# Mutating a minibinder at its interface with a SmpA/OmlA family protein

The target is a SmpA/OmlA family protein from *Sulfurirhabdus autotrophica*.

Target sequence: MSYYTVTMAAEIPFEKFRILDDGMSVAEVVLLAGEPDRETHVQSHRWVSRKIWYYIPKDRSGWLTTITFDNNGRVFSIERVKP

Starting binder sequence: MSKEELYRNAVYAVIEVALEAAGGNSRFRRKLRELKELPDGGEEDPKELLYRAMDLYFEILEAQ

Predicted complex (target, then binder):
């Protein structure tokens, strides 16, 4: 039995990462990069919440990409970290 | 949201994915639980904790 979770959207390839931009909608991000590995929500104030998407690499060669969306469902920030 | 908080949330996200990968392996589960307690302690840099979480996750995948 293989434990490769090949069906998960892992990392975002460089060619797609360079097209990601602030202000993109959730739908545009999914079309470009696929569905995230994990989604969390963080409440800053009673009127301010943020959706955070994590693209987690499947091996040591990849990058962790974190996309934060604002309350309007638009990309607010993009972070990429090499583990 | 602060960058510190962003990294802390990333640590939890990685740990949850790693727990799924670890399955019933009690050694890996224990290491992940111990790591999960560290971000709230405030002693270590959350970015360094993220690297440690990622390293453990890759170790789990490589052991499969």
């Amino acid at each position: 039995m293989s434990y490769y979770t090949v069906t998960m959207a892992a990392e975002i390839p460089f060619e797609k990462f360079r097209i990601l931009d602030d202000g993109m909608s959730v739908a545009e991000v999914v079309l470009l990069a696929g569905e995230p590995d994990r989604e969390t929500h963080v409440q800053s104030h009673r009127w301010v919440s943020r959706k955070i998407w994590y693209y987690i690499p499947k091996d040591r060669s990849g990058w962790l990409t974190t996309i934060t969306f604002d309350n309007n469902g638009r990309v607010f920030s993009i972070e990429r970290v090499k583990p | 949201m602060s960058k510190e908080e962003l990294y802390r949330n990333a640590v939890y996200a990685v740990i949850e994915v790693a727990l799924e990968a670890a399955g019933g392996n009690s050694r890996f589960r224990r290491k992940l639980r111990e790591l999960k307690e560290l971000p709230d302690g405030g002693e270590e840099d959350p970015k360094e904790l993220l690297y440690r979480a990622m390293d453990l996750y890759f170790e789990i995948l490589e052991a499969q």

All structures and binding changes described here come from a computational model, and none is measured.

## Helices 1 and 3 against the target's strands

The first design makes two mutations in the starting binder, N9F in helix 1 and Y51F in helix 3. As I read the prediction, the pair is a gain for binding. The binder's Asn9 only grazes Val42, Ile52 and Tyr54 on the target's strands, whereas Phe9 settles against Val42. Position 51 loses its hydroxyl group, but its ring still lies against the target's Val81 and Pro83.

Matching an exposed valine with a nonpolar ring is a plausible source of the gain, although neither mutation is tested alone. Both are carried forward, and this design becomes the running best.

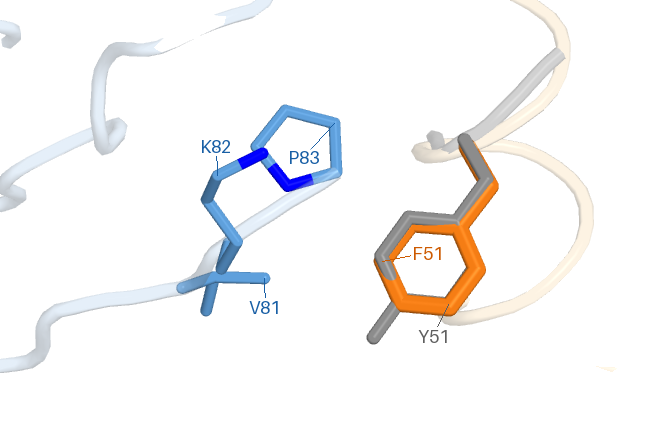
Y51F beside the target's Val81, Lys82 and Pro83, with the old side chain in gray, the new one in orange and target residues in blue. Each close-up shows one of several predicted models, with close polar atoms joined by dashes; a bond that most other predictions lack is treated as absent in the text.

Following L6F in helix 1, the target is predicted to be bound worse than by the running best. The binder's Leu6 brushes the target's Ile52, Thr68 and Glu79, while the larger Phe6 presses against Thr66, Glu79 and Val81.

Elsewhere, however, the binder's Lys3 loses its salt bridge to the target's Glu79, and its Ala10 comes away from the target's Tyr54. Its Met1 also trades the target's Arg50 for Trp47. The ring seems to make its own contacts by displacing its neighbors, so it pays to inspect the whole helix after a mutation. Leu6 stays.

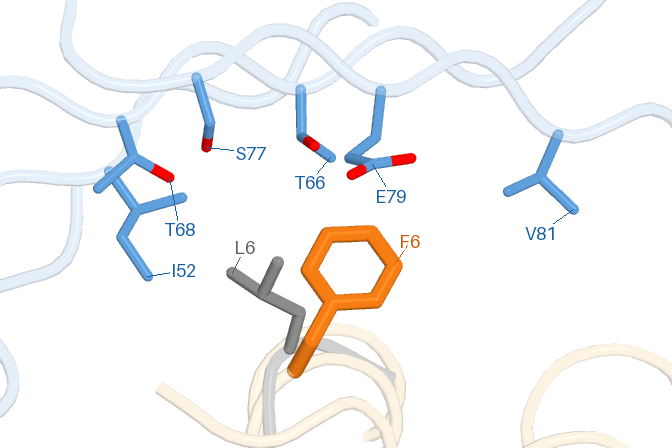
L6F among the target's Ile52, Thr66, Thr68, Glu79 and Val81.

## Binder position 58 and the target's Pro57 loop

Introduced together, F9L in helix 1 and F58P in helix 3 give a predicted affinity that is severely compromised. In the running best, Phe9 covers the target's Val42, and Phe58 nestles between the target's Pro83 and its loop from Pro57 to Arg60. The model cannot place the variant reliably, so there are no new contacts to read. Proline removes the aromatic surface and lacks the backbone NH that a helix uses for hydrogen bonding. Either could matter, as could the change at position 9. Neither mutation is kept.

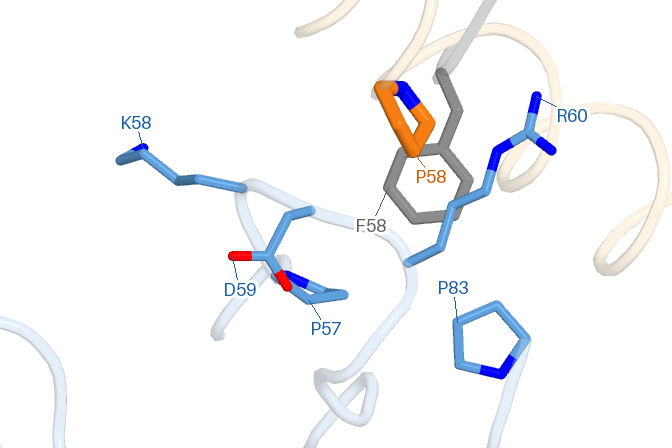
F58P with the target's Pro57 to Arg60 loop and Pro83.

The variant with V14M in helix 1 and F58N is built from the running best, and is modelled as by far the weaker binder. Beforehand, the binder's Val14 has only glancing contact with the target's Ile56, while Phe58 lies along the target's loop. Afterward, no dependable bound arrangement emerges. Asparagine leaves the backbone NH in place, so this result suggests that losing the ring is costly even without a proline. The longer Met14 may share the blame, and the design is set aside.

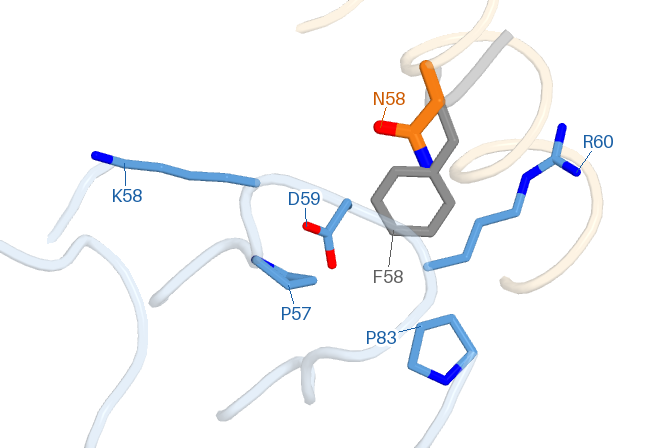
F58N beside the target's Pro57, Lys58, Asp59, Arg60 and Pro83.

With F51V, F58N and E62D, all in helix 3, the complex is expected to form much less readily. Val51 still reaches the target's Pro83 but gives up Val81. Asn58 stays against the target's Asp59 and Arg60 but loses Pro57 and Pro83. Asp62, a methylene shorter than glutamate, no longer forms a salt bridge with the target's Arg60.

A new salt bridge between the binder's Glu5 and the target's Arg46 does not make up the difference. The smaller side chains appear to loosen the hold of helix 3, though their shares cannot be separated. The running best stands.

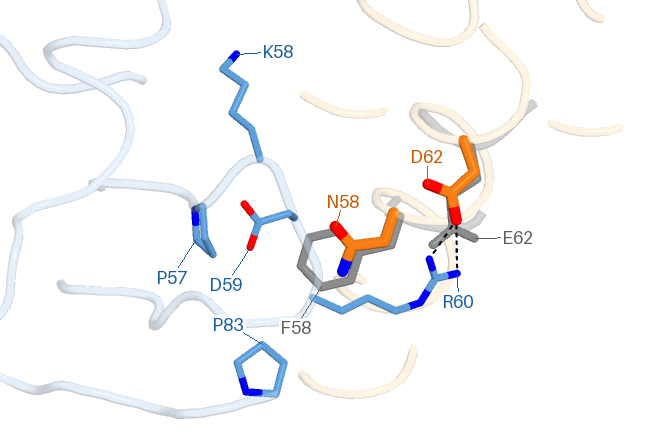
F58N and E62D with the target's Pro57 to Arg60 loop and Pro83.

## Along both binding helices

If the binder takes on L50F and F51Y in helix 3, its predicted engagement with the target is roughly preserved. Leu50 rests on the target's Leu64, and Phe50 keeps that contact while extending to Val81 and Pro83. Next door, the restored Tyr51 holds the target's Pro83 but lets go of Val81. Coverage of that valine seems simply to pass from one binder residue to its neighbor, which could explain the even result. Leu50 and Phe51 are retained.

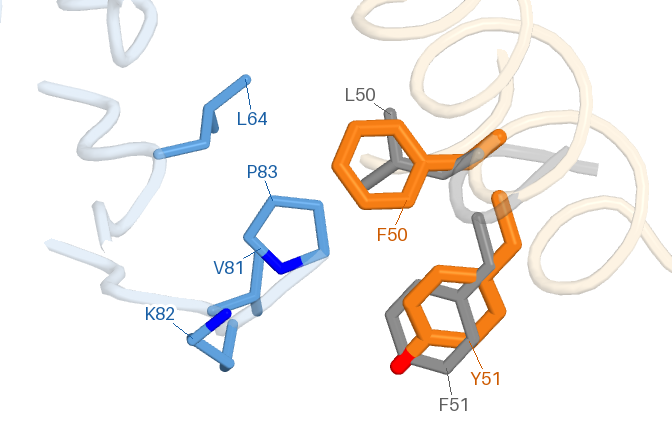
L50F and F51Y with the target's Leu64, Val81, Lys82 and Pro83.

To my eye, E59M with L61H, both in helix 3, is essentially a non-event for predicted binding. Position 59 only skims the target's Arg60, whether it is glutamate or methionine. The binder's Leu61 leans on the target's Lys58, and His61 has no lasting contact with the target. That loss carries no evident cost, which suggests that these positions lie at the margin of the interface. Neither mutation is adopted.

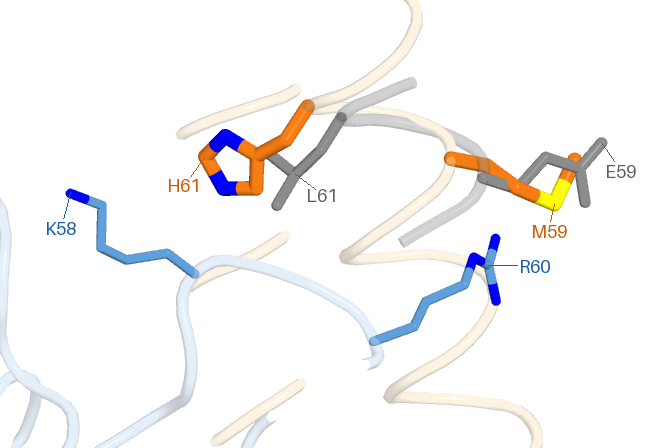
E59M and L61H near the target's Lys58 and Arg60.

Following F9D and F58P, the target is expected to be bound far worse than by the running best. The model finds no trustworthy placement, so any explanation rests on the old contacts. Aspartate would put a charge where Phe9 meets the target's nonpolar Val42, and proline would again take the Phe58 ring away from the target's loop. Both binding helices probably suffer, and the pair is discarded.

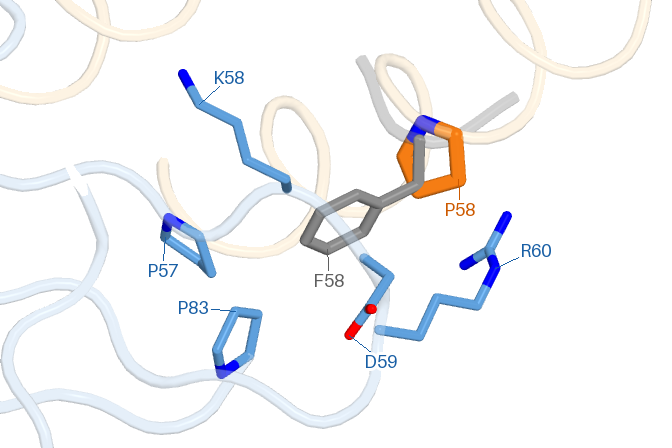
F58P, with the variant laid onto the earlier design's pose, beside the target's Pro57 to Arg60 loop and Pro83.

Introduced into the binder, M1A and F9E give a computed affinity that is compromised. Met1, in the binder's N-terminal loop, stretches across the target's Val42, Arg50 and Ile52, but Ala1 reaches only Val42. Glu9 abandons the contact that Phe9 makes with Val42 and merely grazes the target's Tyr54. The binder's Glu16 also comes away from the target's Arg38. Both mutations remove nonpolar surface from around the same valine, a likely reason for the loss. Met1 and Phe9 stay.

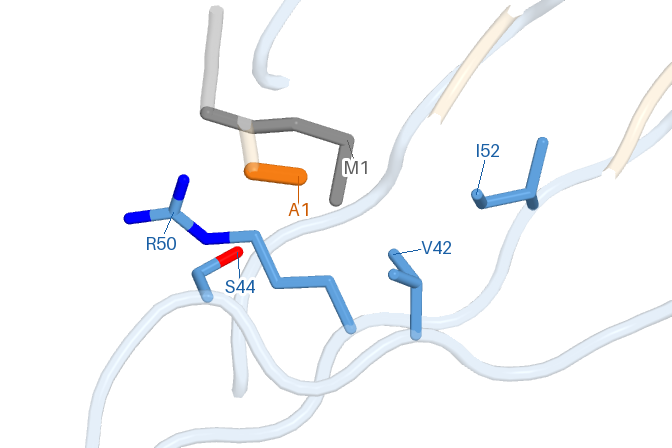
M1A with the target's Val42, Ser44, Arg50 and Ile52.

The next variant adds F9L, A13L and E62T to the running best, and it is predicted to be much the weaker binder. The model cannot settle on how it sits. In the running best, the small Ala13 fits against the target's Arg38 and Tyr54, where a leucine may be too bulky. The design also replaces the ring on the target's Val42 and removes the charge paired with its Arg60. Any of these could contribute, and none is carried forward.

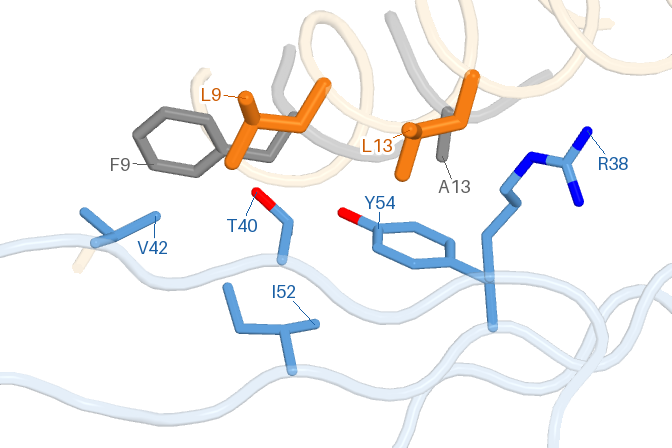
F9L and A13L with the target's Arg38, Thr40, Val42, Ile52 and Tyr54.

## The middle of helix 3 and the target's Pro83

Upon M54W alone, the complex is predicted to form far less readily. The binder's Met54 tucks among the target's Ile56, Pro57 and Pro83, and with tryptophan there the model yields no reliable complex. Because this is a single mutation, the effect belongs to position 54. Methionine is slim and flexible, whereas the indole of tryptophan is broad and rigid and probably cannot fit the same space. Met54 remains.

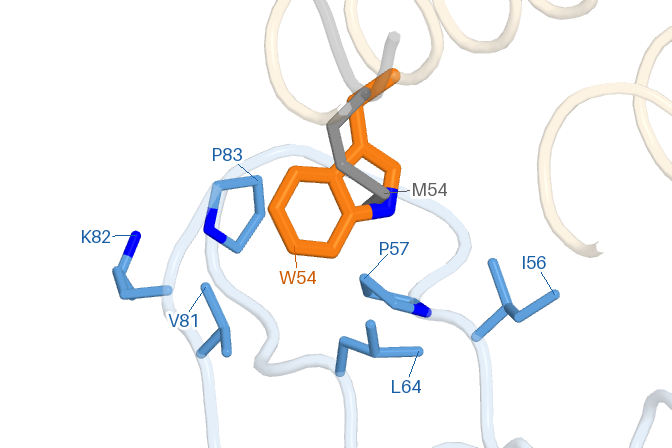
M54W among the target's Ile56, Pro57, Leu64, Val81 and Pro83.

If the binder takes on F51W and Y57I, its modelled engagement with the target is impaired. Trp51 touches the target's Pro83 but, despite its size, loses Val81. The binder's Tyr57 lies against the target's Ile56, which the shorter, branched Ile57 hardly reaches. The binder's Met1 also loses the target's Ile52, and its Phe58 loses Pro83, hinting that the whole binder sits a little differently. The running best is unchanged.

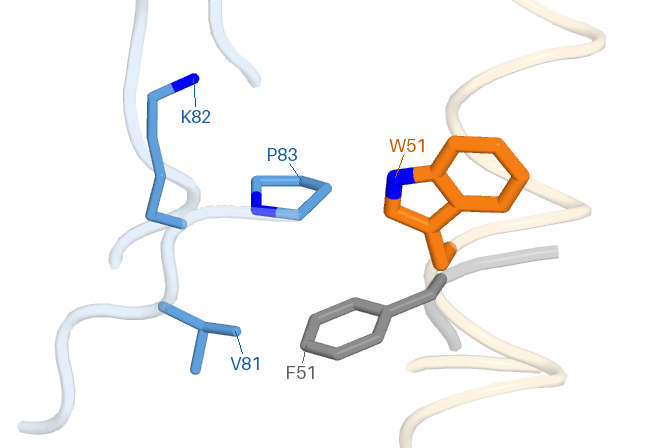
F51W beside the target's Val81, Lys82 and Pro83.

The way I see the prediction, D55Y in helix 3 is a gain for binding. Asp55 forms a salt bridge with the target's Arg60. Tyr55 gives that up and instead lies against both Arg60 and Pro83, while the binder's Met54 picks up the target's Leu64.

An exposed salt bridge is often worth little, because water solvates both charges well. An aromatic ring can cover arginine and proline surfaces, which appears to be the better trade here. This single mutation earns the credit and joins the running best.

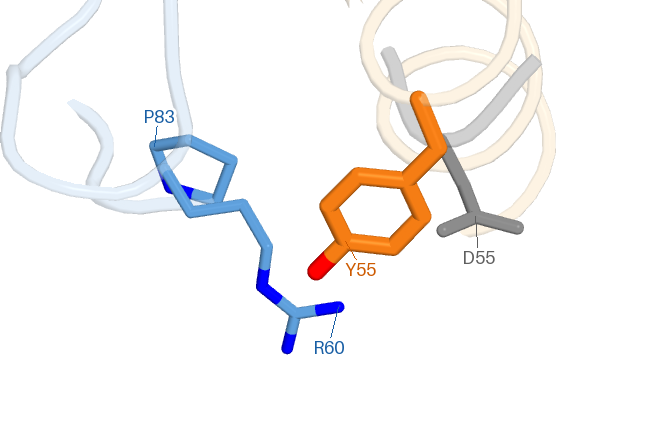
D55Y with the target's Arg60 and Pro83.

Following L6N, L35I and F58W, one in each helix, the target is predicted to be bound better than by the running best. Trp58 keeps the contacts of Phe58 with the target's Pro57 to Arg60 loop and Pro83, and adds a hydrogen bond to the backbone of Pro57. The indole NH offers a donor that a phenyl ring lacks.

Leu6 lightly touches the target's Thr68 and Glu79, and Asn6 only Glu79. Position 35, in helix 2, has no regular target contact before or after, and the binder's Met1 loses the target's Ile52. Trp58 is thus the likeliest contributor, but no design isolates it. All three mutations enter the running best.

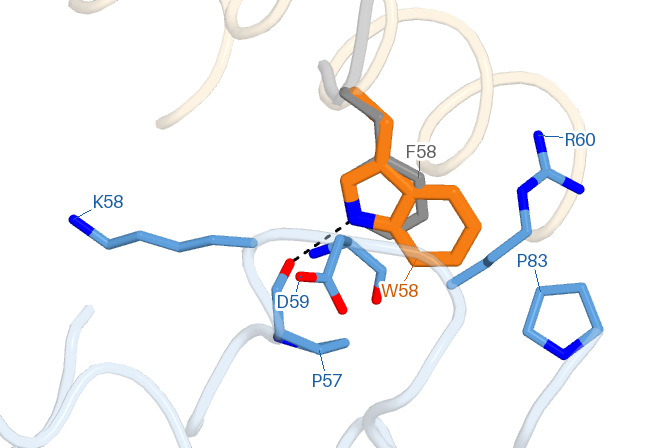
F58W with the target's Pro57, Lys58, Asp59, Arg60 and Pro83.

## Helix 1 at the target's Arg38

Introduced into helix 1, E16D gives a predicted affinity that is about conserved. The binder's Glu16 lies against the target's Arg38, and the shorter Asp16 does the same with the same charge. The binder's Tyr55 also regains a contact with the target's Arg60 that has lapsed in the running best, without evident benefit. Glu16 is kept.

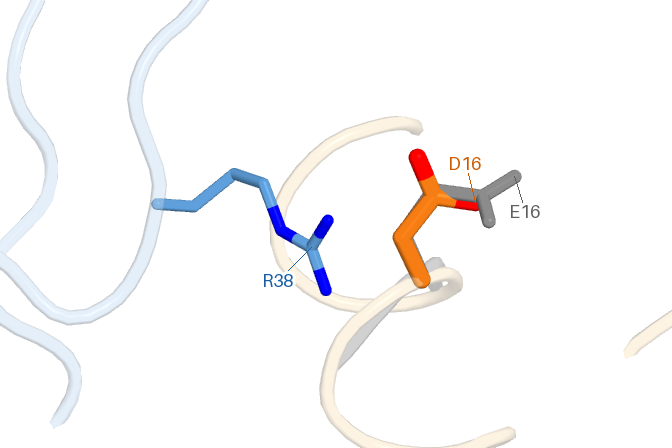
E16D beside the target's Arg38.

The variant with E16D and R33E is built from the same running best, and is computed to be neither clearly stronger nor weaker. This time Asp16 adds a salt bridge to its contact with the target's Arg38. Position 33, in helix 2, makes no sustained target contact with either charge. The contacts do not explain why the new bridge brings no gain, though exposure to water may limit its value. Neither mutation is taken up.

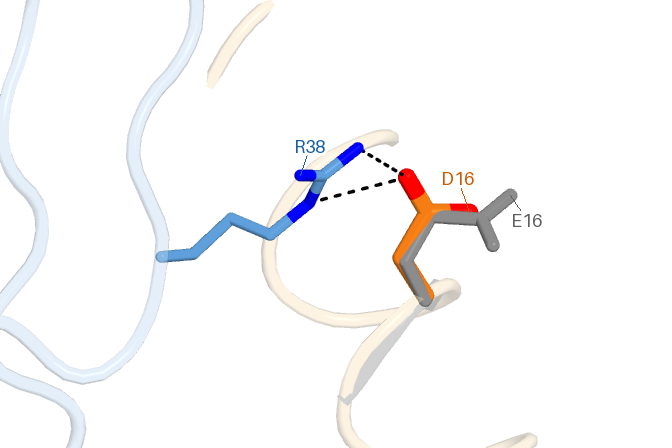
E16D, from the design that also carries R33E, with the target's Arg38.

## The interface as a whole

The overall best design carries L6N, N9F, L35I, Y51F, D55Y and F58W. It is predicted to bind far better than the starting binder, and the model is confident of its interface.

Final binder sequence: MSKEENYRFAVYAVIEVALEAAGGNSRFRRKLREIKELPDGGEEDPKELLFRAMYLYWEILEAQ

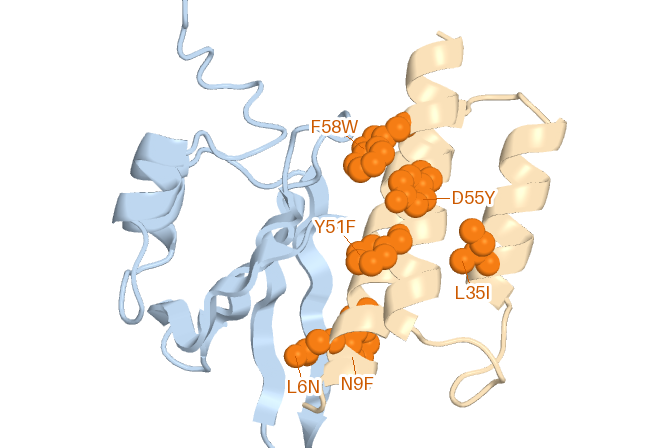
The whole final complex, with the target in pale blue, the binder in pale orange and side chains that differ from the start as orange spheres.

The predictions favor a helix 3 that presents aromatic rings around a flexible Met54, which meets the target's Pro57, Leu64 and Pro83. At binder position 58 they favor a large ring along the target's Pro57 to Arg60 loop, where tryptophan can also donate a hydrogen bond. Tyrosine is preferred to aspartate at position 55, beside the target's Pro83. The binder's Leu50, Phe51 and Tyr57 complete this face, covering the target's Leu64, Val81 and Ile56 respectively.

On the helix 1 side, the predictions favor nonpolar cover for the target's Val42 from Met1 and Phe9. The best design also keeps the small Ala10 and Ala13 against the target's Tyr54, and Val14 and Val17 against its Ile56. Either acidic residue serves at binder position 16.

The clearest things to avoid are phenylalanine at binder position 6 and tryptophan at 54, each of which lowers predicted binding on its own. Combined mutations also argue, less directly, against proline or asparagine at 58, leucine or an acid at 9, and extra bulk at 13. Overall, the predictions favor well-fitted nonpolar contact with this target over added size or additional salt bridges.